An aspartate on a loop, close to a strand bearing phenylalanine and isoleucine, marks the site on this target, an IPExxxVDY family protein from Cytophagales. The binder is a nanobody. Every structure and outcome here comes from computation, with nothing measured.

Target sequence: MIVTERKDLNRKTLNYNVIGIVSTFKEYKVAWHLNQLFDIDLIKKKDEEVRLVNSSVIKISFLEFKIGKRHIKLISNKLKKSSKSNLISSLSNFDFFIIFSKNFFEFEDYDIIDRLKTNNTFQFANFVDINKLKDKYLLSL

Starting nanobody: EVQLVESGGGLVQAGGSLRLSCVASGITIGGRILAWYRQPPGNERDWVATILRTRTYYADSVKGRFTVSRDNAKNTLYLQMNSLEPEDTATYYCWDMRRDIWGQGTLVTVSS

This is the structural model for those sequences.
């Protein structure tokens, strides 16, 4: 297993968006709903091992889908087999994140959120501004 | 069992047009996410276009000139290429993303 080193980046803006999702669904069910809502095909990938800035290593479970250079990931905010319970501790109220390049959807932001709320599929979903988070490097494409 | 077979490539002068076909067997293409890629001589495969269930996306270099479509009755994916340029010279492949299956490719040569 290859361990990916991610450095803490002090950047003001990112070239992608993050939406937090509150849901009791398991990861595969969240992915299924996203695929139906957005006409995509999130595919489970081998877990990524990431070295934290404090040198500990965590495993990130994710699914992803690409259209050329356009990229979307679904990431769980809950960690297994780790002293750290959440991937992003300051955002512990979210169960999942979707991370996508700004040009991935050709919809307005409110249309994306409206789709996520269709038929009360997810309890809550909204954009998250991660630019001020010290651990934003964990939410990357 | 699953097979994708491209055809329709050939030699064409700049400004000309070609229609490529990708015939699928072992899968039904309706509703599947399929893509066209191309590999210029001596280079890596480059993304050309992707067709989803309701939307189609194109690389900037081909947008407005190329059109992807599918014919579910013939189980065939098409790439209509217009206003061809010498830079479009490549072997063109269709790709089924879910199964990660590629066709054998069809060569397109655009002469000046």

Numbering runs sequentially along each chain rather than by an antibody scheme. The target's loop includes D39, I40, D41, L42 and I43, and its strand carries F65, K66 and I67. Each trial alters the working design, meaning the best so far, and is judged against it. Changes carry forward only where stated.

## Trial 1

Q: Binder T50, in CDR2, rests against target I67, and M97, in CDR3, against target I43 and F65. What do T50Y and M97W do?

A: The modelled interface deteriorates sharply, and the nanobody cannot be placed reliably. Two large rings may crowd the strand, though their effects cannot be separated.

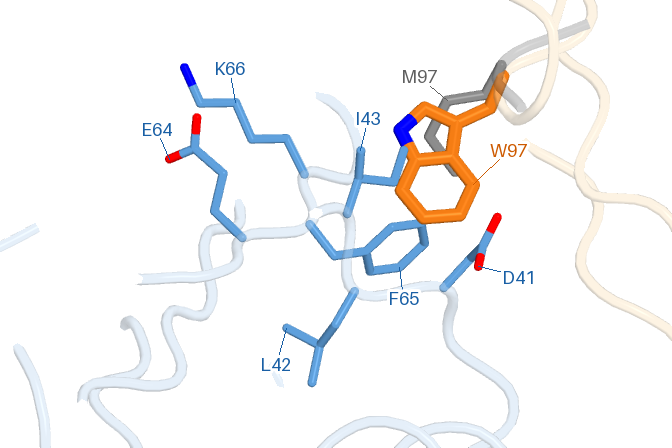
M97W is overlaid on the earlier pose, with the old side chain gray, the new one orange, and target residues including I43, F65 and K66 blue. In every panel, a dashed line is a polar contact in that particular model; the discussion ignores those that don't recur across predictions.

## Trial 2

Q: In CDR3, binder R98 forms a salt bridge with target D41. How does R98K fare?

A: It is expected to be a far weaker binder. No dependable pose emerges. Lysine keeps the positive charge, so arginine's reach or broad, flat end may be what counts.

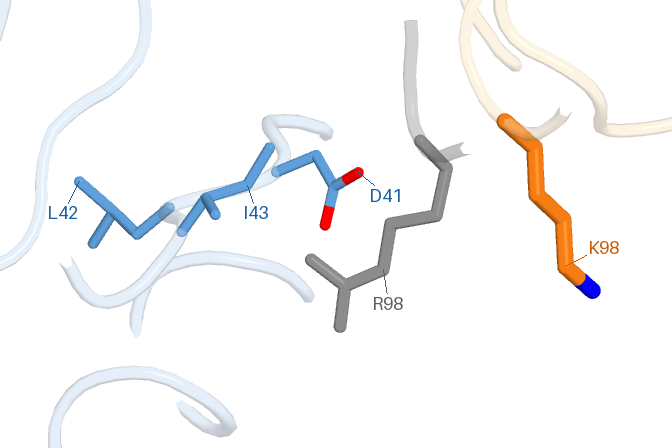
R98K is shown beside target D41, L42 and I43.

## Trial 3

Q: In CDR2, binder R55 grazes target D39 and F107, while Y57 lies against target I67, R70 and E106. What follows from R55Q with Y57F?

A: The pair is predicted to diminish binding. Q55 hydrogen-bonds to the target backbone at F38 and D39, and F57 keeps target I67 and R70 but loses E106. Removing a positive charge near an acidic loop may outweigh the new bonds, but neither change is tested alone.

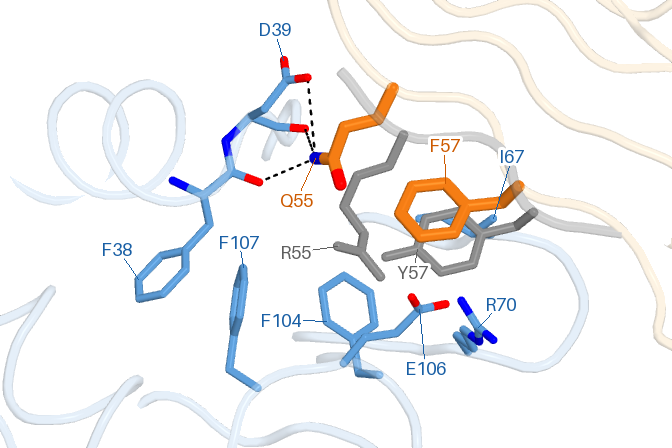
Y57F and R55Q appear with target residues including F38, D39, I67 and R70.

## Trial 4

Q: Binder R53, in CDR2, meets target D39 through packing, a salt bridge and a backbone hydrogen bond, while R98 pairs with target D41. What happens with R53G and R98Y?

A: The modelled interface deteriorates. The pose is uncertain, plausibly because two salt bridges go at once.

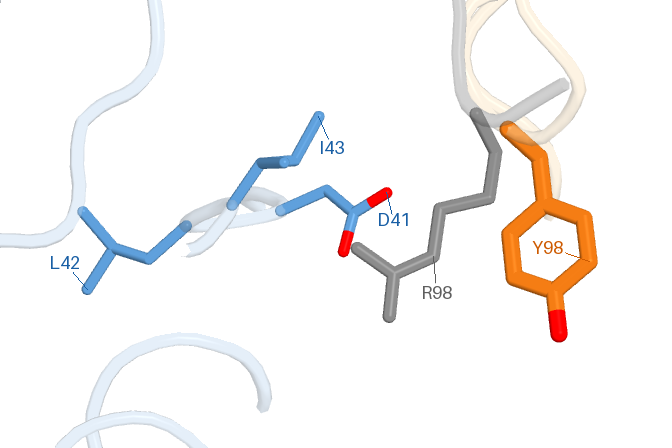
R98Y is overlaid on the earlier pose near target D41, L42 and I43.

## Trial 5

Q: Binder I33, in CDR1, touches target I40, D41 and F65. What does I33A do?

A: This change is predicted to boost binding and enters the working design. A33 still touches target D41 and F65, giving up I40. A smaller side chain probably lets the surrounding loops settle more comfortably.

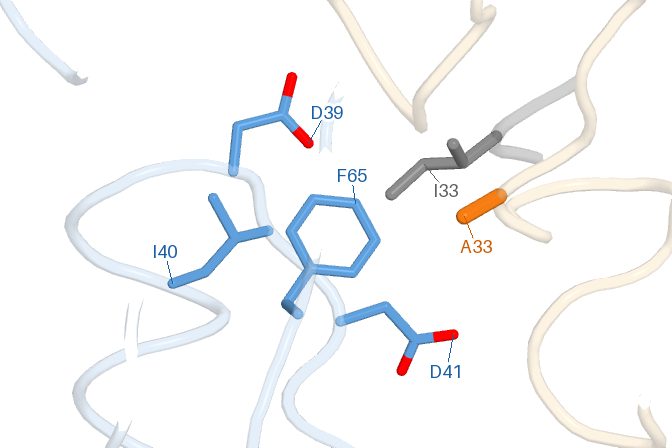
I33A is shown with target D39, I40, D41 and F65.

## Trial 6

Q: In CDR2, binder L52 now lies against target D39 and F65, and T54 hydrogen-bonds to target D39. How do L52D and T54I fare?

A: A much weaker binder is expected. The model finds no convincing placement. Aspartate at 52 would put negative charge beside target D39, and isoleucine at 54 lacks threonine's hydroxyl, so either could contribute.

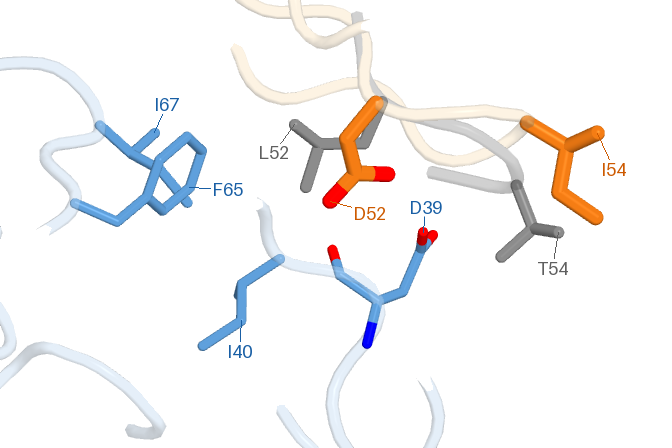
L52D and T54I are overlaid on the earlier pose by target D39, I40, F65 and I67.

## Trial 7

Q: Binder L52 borders both the target's acidic D39 and its aromatic F65. What about L52K?

A: Lysine is predicted to diminish binding greatly, and the pose is unresolved. Despite the nearby acid, this position seems to need hydrophobic packing more than a complementary charge.

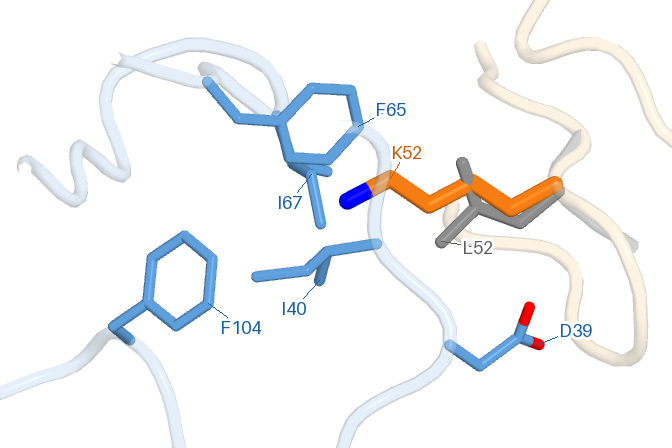
L52K is overlaid on the earlier pose near target D39, I40, F65 and I67.

## Trial 8

Q: Binder A33 contacts target D41 and F65, and L52 contacts target D39 and F65. What comes of A33I with L52I?

A: The modelled interface deteriorates severely, leaving no trustworthy pose. A33I reverses the gain of trial 5. Isoleucine at 52, which branches nearer the backbone than leucine, may add crowding around target F65.

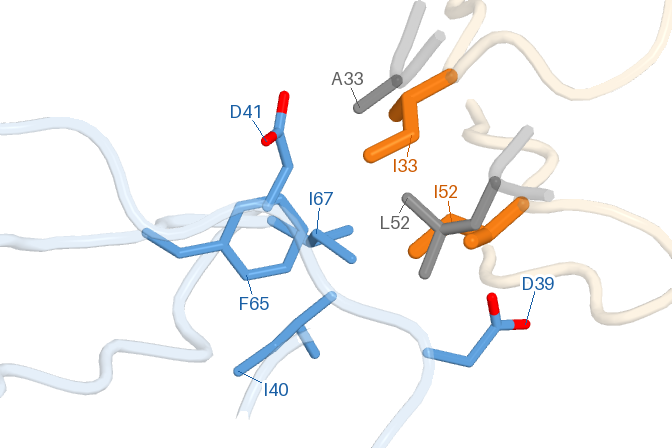
L52I and A33I appear with target D39, I40, D41, F65 and I67.

## Trial 9

Q: Binder R53 engages target D39 with both side chain and backbone. What does R53G do alone?

A: The variant is expected to be a weaker binder. G53 makes no lasting contact, and binder L52 and T54 also lose their hold on target D39. Binder R55 gains a salt bridge to that aspartate, and L52 reaches target I40. Glycine's flexibility may unsettle CDR2 beyond the loss of one charge.

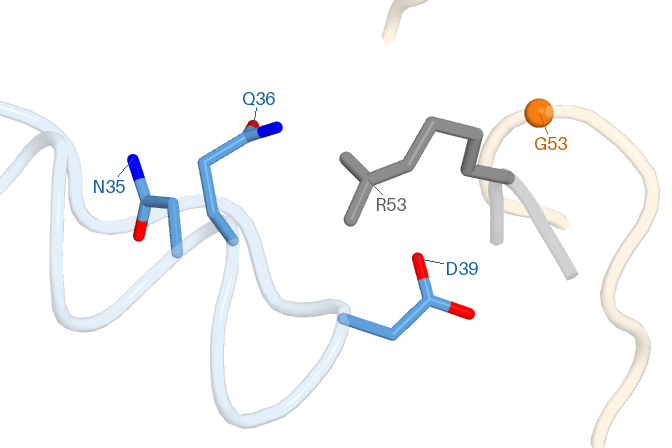
R53G is shown near target N35, Q36 and D39.

## Trial 10

Q: Binder Y57 touches target I67 and hydrogen-bonds to target E108, while M97 lies against target I43, F65 and K66. What do Y57F and M97Q do?

A: The modelled interface improves, and both changes are kept. F57 contacts target I67 and F107. Q97 retains methionine's packing partners and adds a hydrogen bond to the backbone of target K66. An amide fastening onto the strand is a plausible reason, although the gain belongs to the pair.

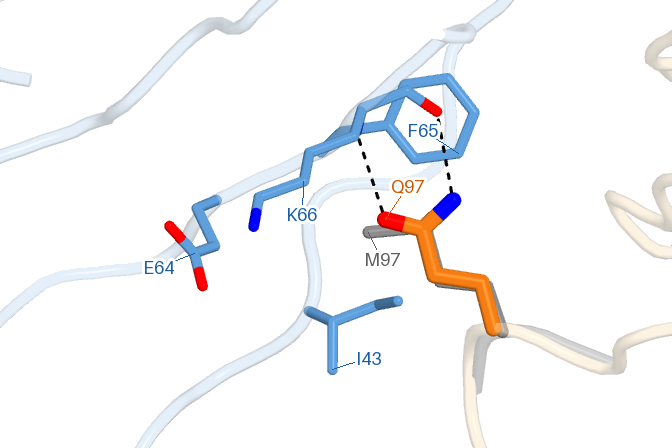
M97Q is shown with target I43, E64, F65 and K66.

## Trial 11

Q: Binder T54 hydrogen-bonds to target D39. Binder R98 pairs with target D41, bonds to the backbone of L42 and touches I43. How do T54D and R98Y fare?

A: Together they are predicted to boost binding, so both join the working design. D54 has no persistent contact, and Y98 keeps only target I43. Elsewhere, binder R32 takes over the salt bridge to target D41, L52 meets target I40, and R53 bonds to that residue's backbone, while R55 loses a salt bridge to target E108. This rearrangement may explain the gain, and it involves the R53 that trial 4 removes alongside R98Y.

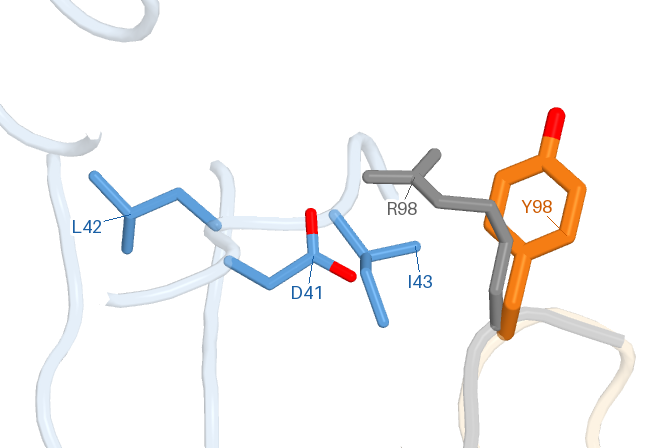
R98Y appears beside target D41, L42 and I43.

## Trial 12

Q: Binder L52 sits against target I40 and F65, and Y98 against target I43. What follows from L52V and Y98L?

A: These changes are predicted to diminish binding. V52 keeps only target F65, and L98 still meets target I43. Binder R32 and A33 gain contacts with target D41, but R55 loses its bond to the backbone of target D39. Valine may be too short, though the missing ring at 98 could also matter.

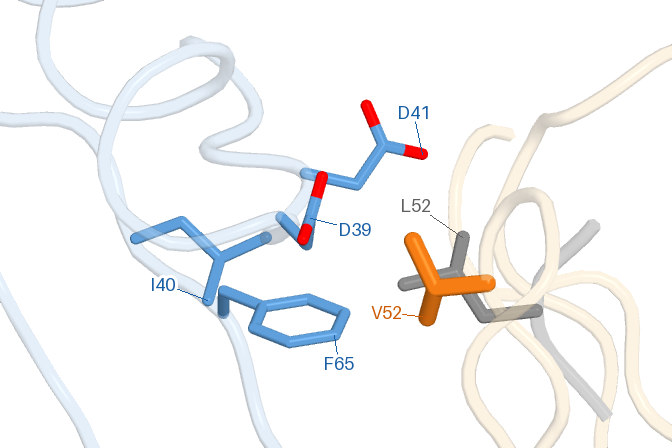
L52V is shown with target D39, I40, D41 and F65.

## Trial 13

Q: Binder T50 brushes target I67 and G68. Binder Q97 nestles among target I43, F65 and K66, bonding to the last one's backbone. What happens with T50V and Q97W?

A: The result is expected to be a far weaker binder. The nanobody docks differently, with V50 out of steady contact and W97 against target K117, Q123, F124 and A125, hydrogen-bonding to K117 and A125. As in trial 1, tryptophan may be too bulky for the original site, but both trials also change position 50.

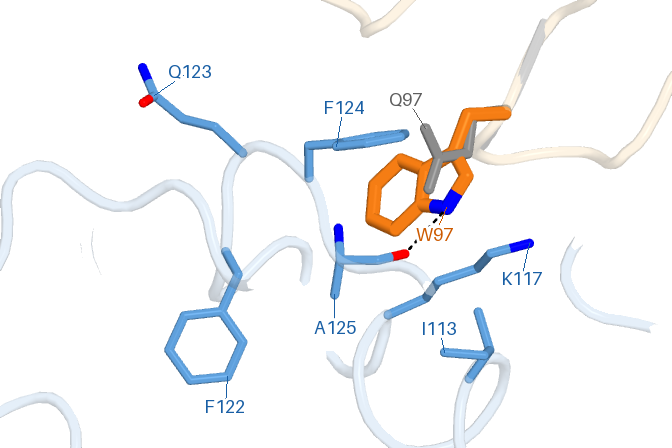
Q97W is shown by target K117, Q123, F124 and A125, with the old binder overlaid on the new pose.

## Trial 14

Q: Binder R53 pairs with target D39 and bonds to the backbone of target I40, while F57 touches target I67. What do R53Q and F57Y do?

A: Predicted binding is essentially unchanged, and the working design stays. Q53 makes no stable contact, and Y57 keeps target I67. Binder R55, which also pairs with target D39 in the working design, may cover for the missing arginine.

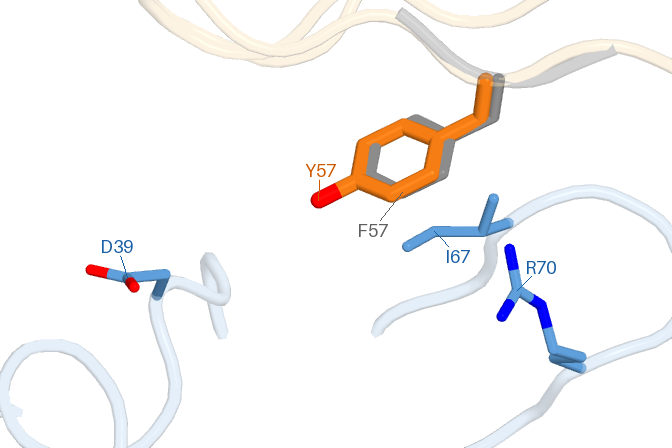
F57Y appears with target D39, I67 and R70.

## Trial 15

Q: Binder R55 holds target D39 by packing, a salt bridge and a bond to its backbone, and F57 leans on target I67. How do R55Y and F57L fare?

A: The modelled interface deteriorates. Y55 only skims target D39, while L57 retains target I67. Binder L52 trades target F65 for D41, and R53 loses its bond to target I40. Losing the charge at 55 is a likely cause, as in trial 3, though position 57 changes both times.

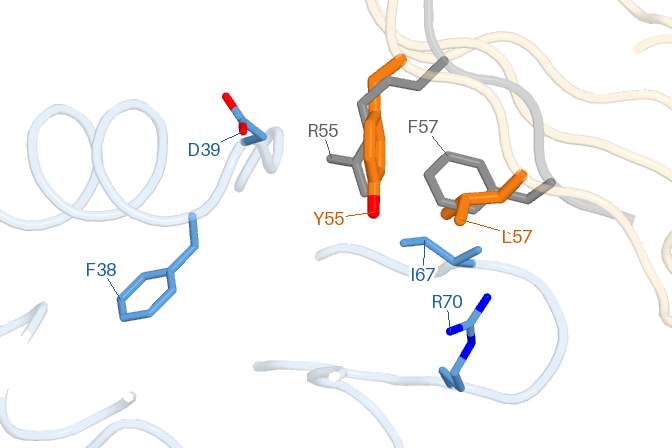
R55Y and F57L are shown with target F38, D39, I67 and R70.

## Trial 16

Q: Binder F57 contacts target I67, and Q97 contacts target I43, F65 and K66, including the K66 backbone. What comes of F57Y with Q97M?

A: A weaker binder is expected. Both new residues keep the same packing partners, but the hydrogen bond to target K66 disappears. Binder R55 also loses its bond to the backbone of target D39, while L52 picks up target D41. Since F57Y is tolerated in trial 14's pair, the missing amide is the likelier cause.

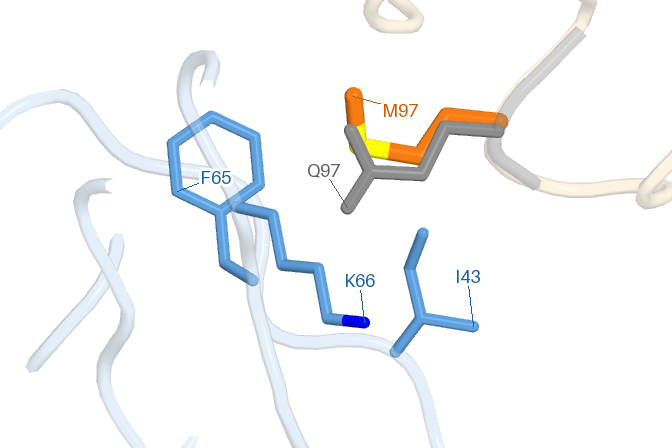
Q97M is shown beside target I43, F65 and K66.

## Trial 17

Q: Binder R32, in CDR1, forms a salt bridge with target D41, and R53 engages target D39 and the I40 backbone. What do R32W and R53F do?

A: They are predicted to diminish binding drastically. W32 scarcely reaches target D41, F53 has no regular partner, and binder R55 loses its salt bridge to target D39. The rings probably cannot replace charge pairing at both aspartates.

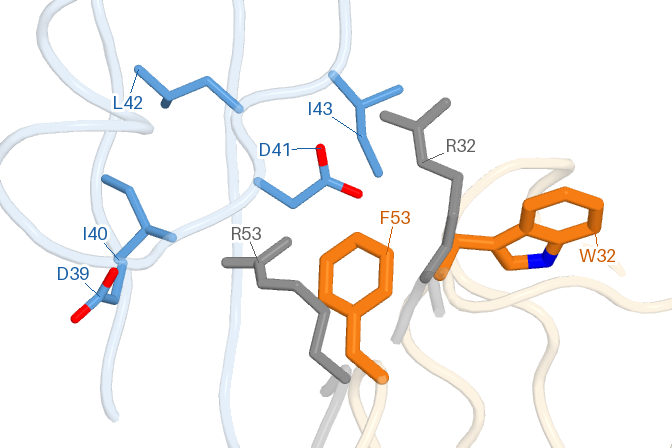
R32W and R53F appear along target D39, I40, D41, L42 and I43.

## The final design

The best design carries I33A, T54D, Y57F, M97Q and R98Y. Its interface is confidently modelled, and it is expected to be a far stronger binder than the start.

Final nanobody: EVQLVESGGGLVQAGGSLRLSCVASGITIGGRALAWYRQPPGNERDWVATILRDRTFYADSVKGRFTVSRDNAKNTLYLQMNSLEPEDTATYYCWDQYRDIWGQGTLVTVSS

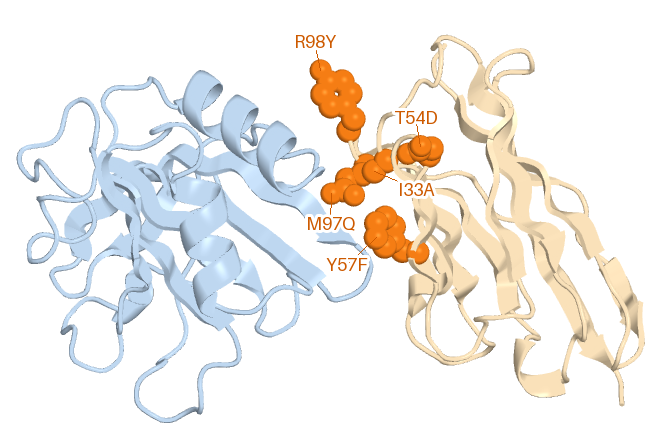
The whole final complex shows the target in pale blue, the binder in pale orange, and side chains that differ from the start as orange spheres.

The predictions favor positive charge facing the target's acidic loop: binder R32 at target D41, and binder R53 and R55 at target D39. Of these, R53 appears replaceable by glutamine when R55 is engaged.

Over the target's hydrophobic residues, they favor fit above bulk. That means a small alanine at binder position 33 against target F65, leucine at 52 against target I40 and F65, and aromatic F57 and framework W47 against target I67. In CDR3, Y98 covers target I43, while Q97 combines packing with a hydrogen bond to the backbone of target K66.

The predictions disfavor lysine or other tested substitutes at binder position 52, glycine at 53, isoleucine at 33, lysine at 98, tryptophan at 97, and aromatic rings in place of the arginines at 32, 53 and 55. Several of these preferences rest on paired changes and remain tentative.